# A helical minibinder on a phage tail protein

The starting design is a 71-residue helical minibinder set against a phage tail protein from Hyphomicrobiales, possibly a single domain of it. Every structure and outcome here is computed, and none is measured.

Target sequence: MSLLVGPLATEIAAALEAEGVPYAVTVTRMEGGEPANPWDPPTDPVPTEYPCRGWRDEWDQDVVDGTLIQQNDVKIVVLATTLSIVPTSSETVTVDGLTYNIINITTDPANATFTLQARR

Starting binder: SERLFRKFLEIVEKYSKEAEKVGEEEARFQVEFISALMDGPIGKHFFSKEQRRRLIEVAERYLEEFLKRNN

Co-folded model of the target and the binder:
Amino acid sequence: MSLLVGPLATEIAAALEAEGVPYAVTVTRMEGGEPANPWDPPTDPVPTEYPCRGWRDEWDQDVVDGTLIQQNDVKIVVLATTLSIVPTSSETVTVDGLTYNIINITTDPANATFTLQARR
Amino acid sequence: SERLFRKFLEIVEKYSKEAEKVGEEEARFQVEFISALMDGPIGKHFFSKEQRRRLIEVAERYLEEFLKRNN
């Protein structure tokens, strides 16, 4: 792992923010409910919101990455430095008041972004 | 935008120079990192194909010069 990846990614995010491109994105994770003692029943988990910054993007026109990307799927790119968790397909993502299920997540080798395949 | 492209050029040059101070492995990783960034969502969303190629080329030139100096 590079010693400079973190600082570089931070400067990249700052440059994008200065151009006013990223906007508000929220990743929601269901957390909690684990009992204090192993003999206690679990309680219902609650939503925890993780605000971040990113943008909505279009899938490439030759979207034949197999049959897994559907016509109405949304691509949401999140700046990794702005999200305090590593997202999984167990979370949801909200952009412009619309909440989507996360179908798939990819990162780049730079770990600068998370690309979320989002589906209603 | 042209302003974002110029800012990214500055960043690429800065971190290419910093990578050389660490060593050859880091300098090679810098090129791989910039290439991945330009082929990924940030590069494709904000930069033309030509701009992406130019950013990668800067990183490659820094590595090439570093390798020449250390042979």

Binder helix 1 lies along a target helix, from P7 to E19. Helix 2 covers the target's N-terminal stretch and its loop at P109 and A110, while helix 3 reaches the strands carrying target W55, D57, V77 and T113.

Each trial makes swaps in the binder and is compared with the baseline, the best design so far.

## The edges of the site

What do A27M and H45R do together? They are predicted to stabilize the complex and enter the baseline. Binder R45 still rests on target W55, but replaces histidine's hydrogen bond to target D57 with a salt bridge. That charge pairing is a plausible cause, though M27, which has no lasting target contact, could contribute.

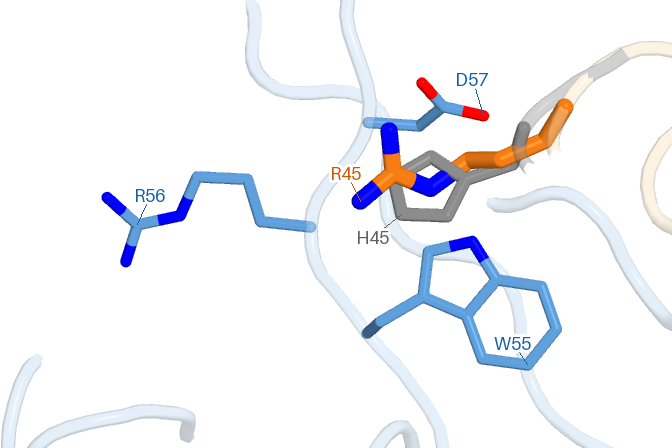
H45R beside target W55, R56 and D57, with the old side chain gray, the new one orange and the target blue. Only one of the repeated predictions is pictured each time, with dashes for its possible hydrogen bonds; only those that persist from model to model count as bonds in the text.

How do R3F and E26L fare? The pair is a predicted loss. Binder F3 touches target E19 but cannot keep arginine's salt bridge. Binder E26 hydrogen-bonds to target S2 and the backbone of L3 and L4, whereas leucine makes no stable contact. Either missing polar link could explain the result.

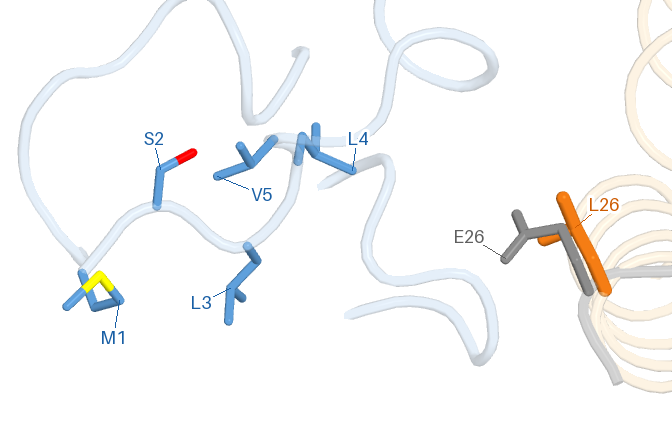
E26L near target S2, L3 and L4.

## Helix 1 against the target helix

What follows from Y15P with E18D? The calculation strongly disfavors them and cannot place the binder reliably. In the baseline, binder Y15 lies against target P7, L8 and E11, while binder E18 only grazes target L4. Proline removes the ring and tends to break helices, making it the likelier cause.

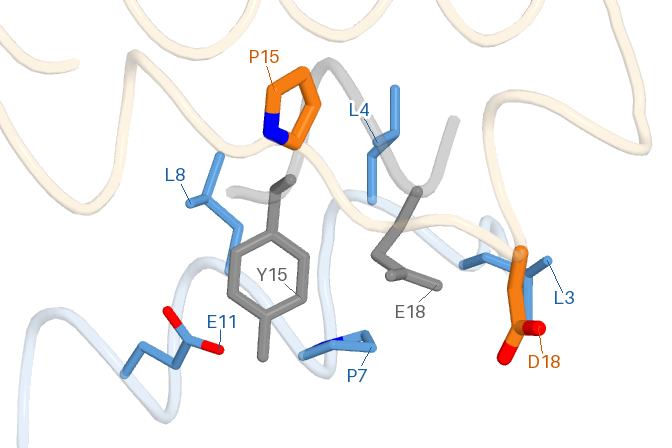
Y15P and E18D with target L4, P7, L8 and E11.

What about L4F with Y15R? This is a large predicted loss, and the binding arrangement is uncertain. Binder L4 normally nestles against target A15, L16 and E19. Phenylalanine may crowd that spot, or arginine may be a poor substitute for the ring at 15.

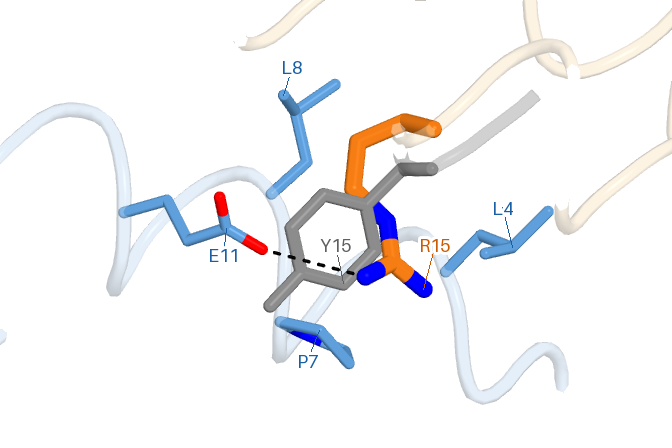
Y15R near target L4, P7, L8 and E11.

How does Y15L do alone? It is predicted to destabilize the complex greatly. Leucine reaches target L4 and L8 but gives up P7 and E11, and the distant salt bridge from binder R45 to target D57 disappears. Hydrophobicity alone appears insufficient here.

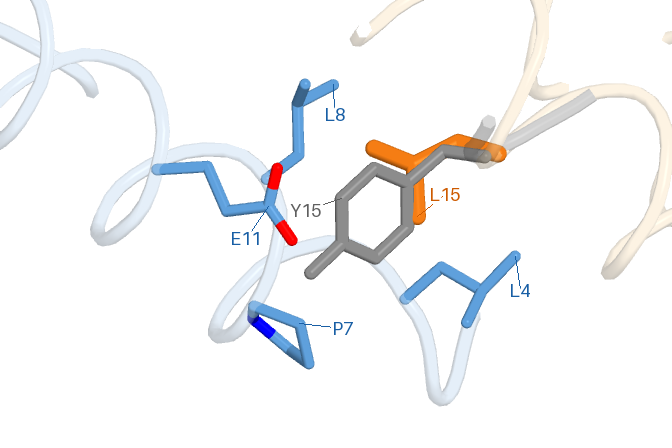
Y15L with target L4, P7, L8 and E11.

## Helix 2 and the target loop

What happens with L4M, F29H, L37W and R45Y? The set brings a large predicted loss. Binder W37 spreads onto target L8 and A112 and hydrogen-bonds to D108, while H29 stays on target S2. However, binder M4 loses target A15, and Y45 cannot form a salt bridge with target D57. Tryptophan's bulk may shift the neighboring helix, but no swap is isolated.

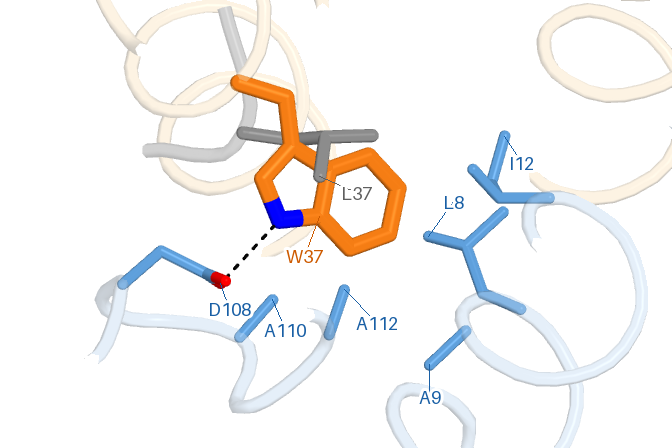
L37W among target L8, I12, D108, A110 and A112.

What does F33Y change? The calculation favors it, and it joins the baseline. Tyrosine keeps the ring's contacts with target V5, L8 and A110. Elsewhere, binder E18 settles against target L4, while binder E26 loses its hydrogen bonds to the target backbone. These contacts do not clearly explain the gain.

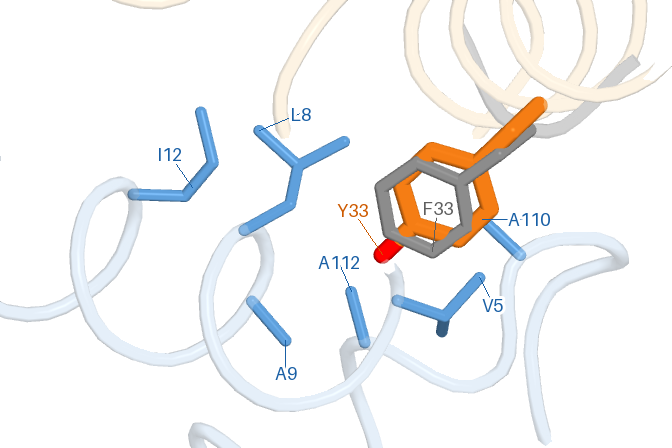
F33Y beside target V5, L8 and A110.

## Helix 1 near target L4 and P7

How does Y15I compare? The predicted loss is large. Like leucine, isoleucine touches target L4 and L8 but misses P7 and E11, and binder F8 slips off target A15 and L16. A short, branched side chain apparently cannot span the surface that the ring covers.

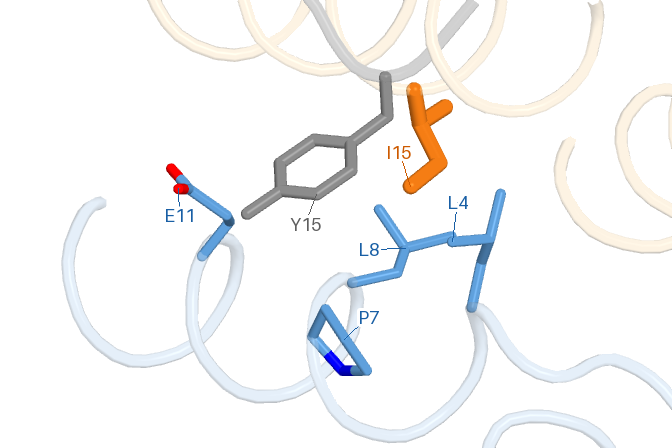
Y15I with target L4, P7, L8 and E11.

What does V22L do? Predicted stability is essentially unchanged, so the baseline stays. The longer side chain reaches target L4, which valine does not hold, but this contact brings no clear benefit alone.

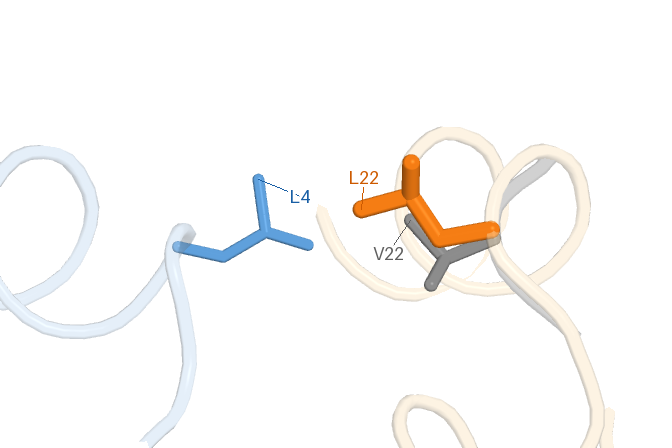
V22L next to target L4.

What comes of K14E, Y15F, A19L and F46Q? Together they are disfavored by the calculation. Binder F15 keeps the ring's packing, and L19 reaches target L3 and L4. Binder E14, however, forfeits the salt bridge to target E11, and Q46 loses target W55. Placing an acid near an acid and making a hydrophobic contact polar are both plausible costs.

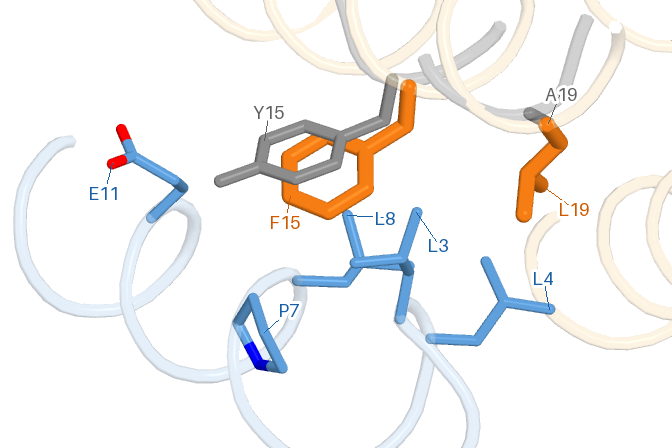
Y15F and A19L near target L3, L4, P7, L8 and E11.

And Y15F by itself? The calculation finds little difference, and tyrosine stays. Phenylalanine covers target L4, P7, L8 and E11 without tyrosine's hydrogen bonds to E11 and the P7 backbone. The ring therefore seems to matter more than its hydroxyl, and the previous trial's loss probably comes from the other swaps.

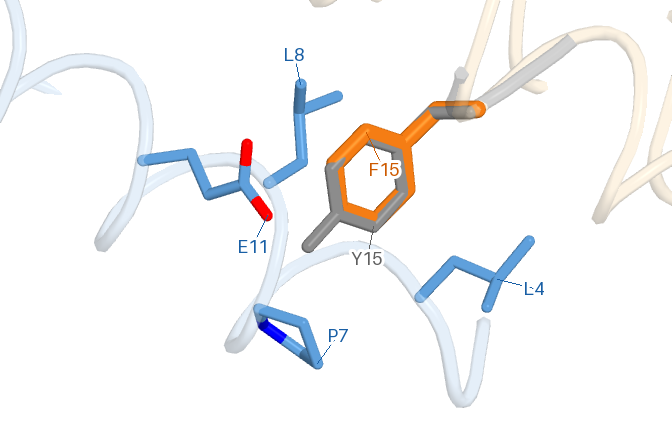
Y15F against target L4, P7, L8 and E11.

## Helices 2 and 3 across the target surface

How do V22L, F29L, Q51E and V58T combine? They give a predicted gain, and all are carried forward. Binder L22 again meets target L4, while L29 keeps target S2 but releases V5. Nearby, binder Q30 gains target L4, and Y33 gains target S2 and P109. Binder E51 and T58, in helix 4, have no persistent target contact. The smaller residue at 29 may let helix 2 settle differently, but the credit belongs to the group.

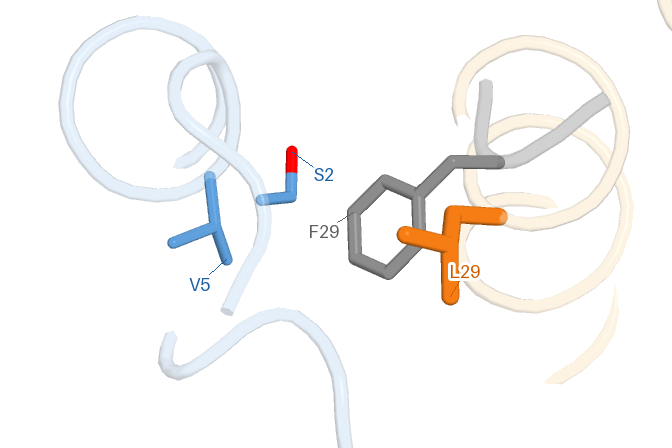
F29L beside target S2 and V5.

What is the effect of I34T with P41W? They are predicted to destabilize the complex severely. Binder T34 loses isoleucine's light touch on target L8. Binder W41 keeps target V77 and adds W55 and T113, yet binder F8 parts from target L16. The large ring may lever the binder out of position.

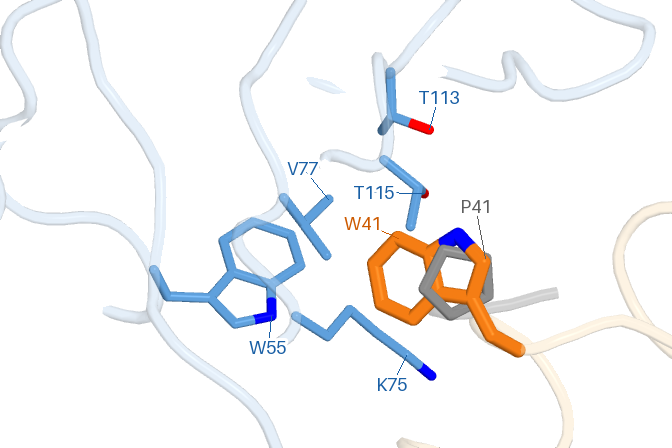
P41W with target W55, V77 and T113.

Where do R6E and L37V lead? The pair is favored by the calculation and enters the baseline. Position 6 has no regular target contact either way. Binder V37 keeps target I12 and leaves A110, while binder K7, I34 and P41 gain target E19, L8 and T113, respectively. Binder Y15 loses its hydrogen bond to target E11. Valine may allow a closer fit, though the charge reversal could also contribute.

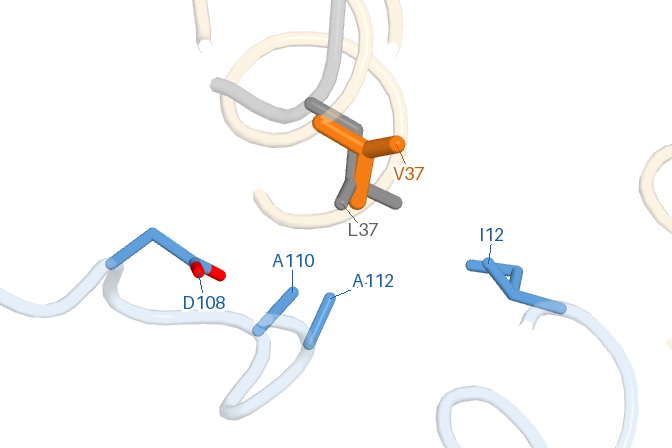
L37V near target I12 and A110.

What about Q30T and R45K? The result is a predicted loss. Binder T30 lacks glutamine's hydrogen bond to target S2 and its contact with target L4. Binder K45 stays on target W55 but, despite its positive charge, no longer pairs with D57. Both replacements may simply have too little reach.

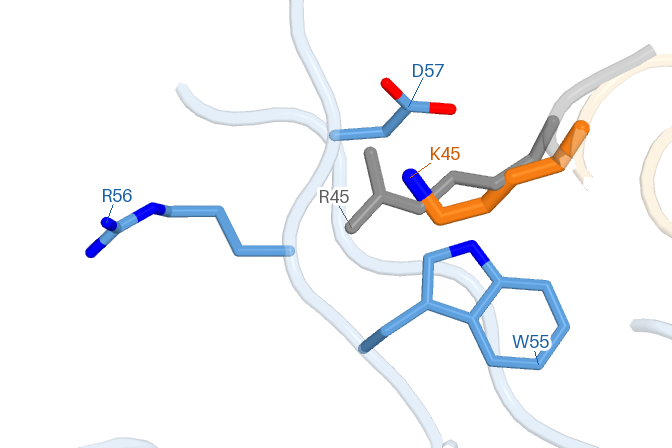
R45K beside target W55, R56 and D57.

## Around target E11, D57 and E19

How does I11H perform? The calculation disfavors it heavily. Histidine adds a hydrogen bond to target E11, and binder Y15 regains its own, but binder K7 leaves target E19 and F8 leaves target L16. A polar ring here seems to disturb the seating of helix 1 more than the new bonds can repay.

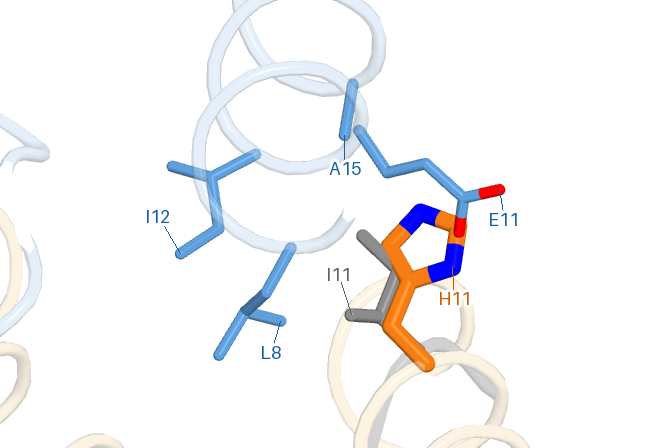
I11H among target L8, E11, I12 and A15.

What do P41R and R45W do? They produce a large predicted loss. Binder R41 takes over the salt bridge to target D57, but loses target T113 and sits near the like charge of target K75. Binder W45 lies across target W55, D57 and E58 with no charge to complement those acids. Repulsion and the loss of proline's compact shape may both count.

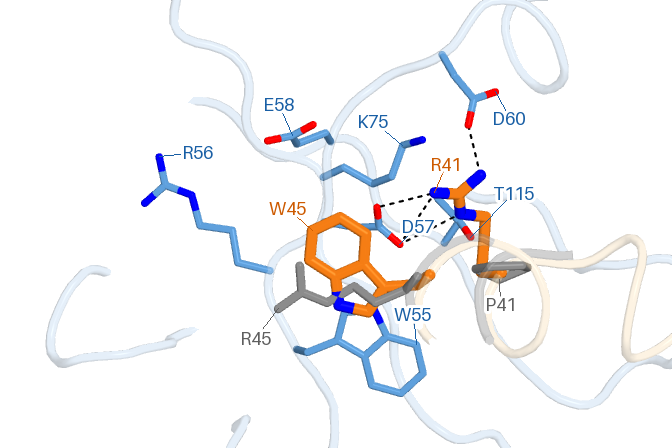
P41R and R45W with target W55, D57, E58 and K75.

How do S1N, L4W, I11K and I34G fare? They are predicted to destabilize the complex sharply. Binder W4 extends to target V21, and K11 forms a salt bridge with target E11. Meanwhile, binder N1 loses a faint contact with target E19, G34 loses target L8, K7 leaves target A15 and E19, and F8 leaves target L16. Crowding, lost hydrophobic packing and glycine's weakening of the helix are all possible causes.

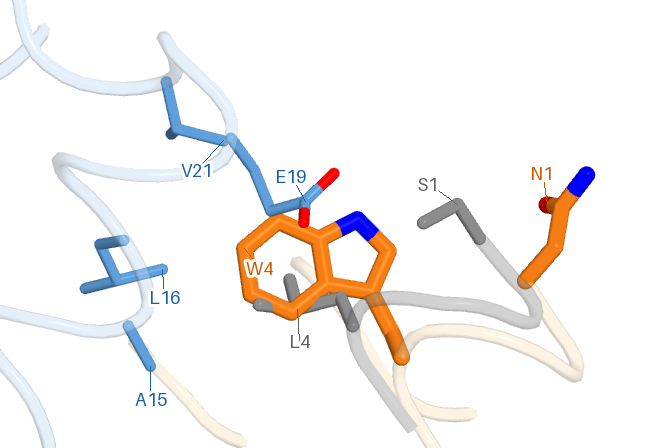
L4W and S1N near target A15, L16, E19 and V21.

## What the interface asks of a binder

The best design overall carries R6E, V22L, A27M, F29L, F33Y, L37V, H45R, Q51E and V58T. It is a large predicted gain over the start, with a confidently modelled interface.

Final binder: SERLFEKFLEIVEKYSKEAEKLGEEEMRLQVEYISAVMDGPIGKRFFSKEERRRLIETAERYLEEFLKRNN

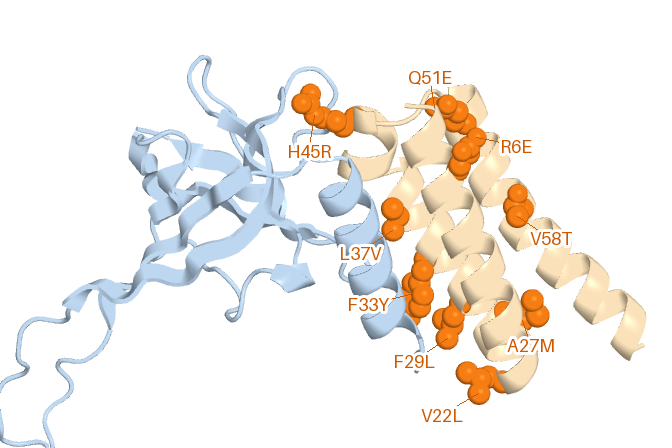
The final complex, with the target pale blue, the binder pale orange and side chains that differ from the start as orange spheres.

The predictions favor an aromatic ring at binder position 15, tyrosine or phenylalanine, over target P7, L8 and E11. They also favor isoleucine over histidine at 11, and tyrosine over phenylalanine at 33. Binder L4, F8, I42 and F46 provide hydrophobic cover around target L16, although none is tested alone.

At the edges, the favored designs pair binder R3 and K7 with target E19, K14 with target E11, and R45 with target D57. Long polar side chains at binder 26 and 30 hydrogen-bond to target S2.

Evidence from combined swaps suggests keeping binder positions 4, 37 and 41 modest in size and preserving those polar links. Above all, the predictions argue against losing the ring at 15, or adding a hydrogen bond or bulky contact at the expense of packing elsewhere.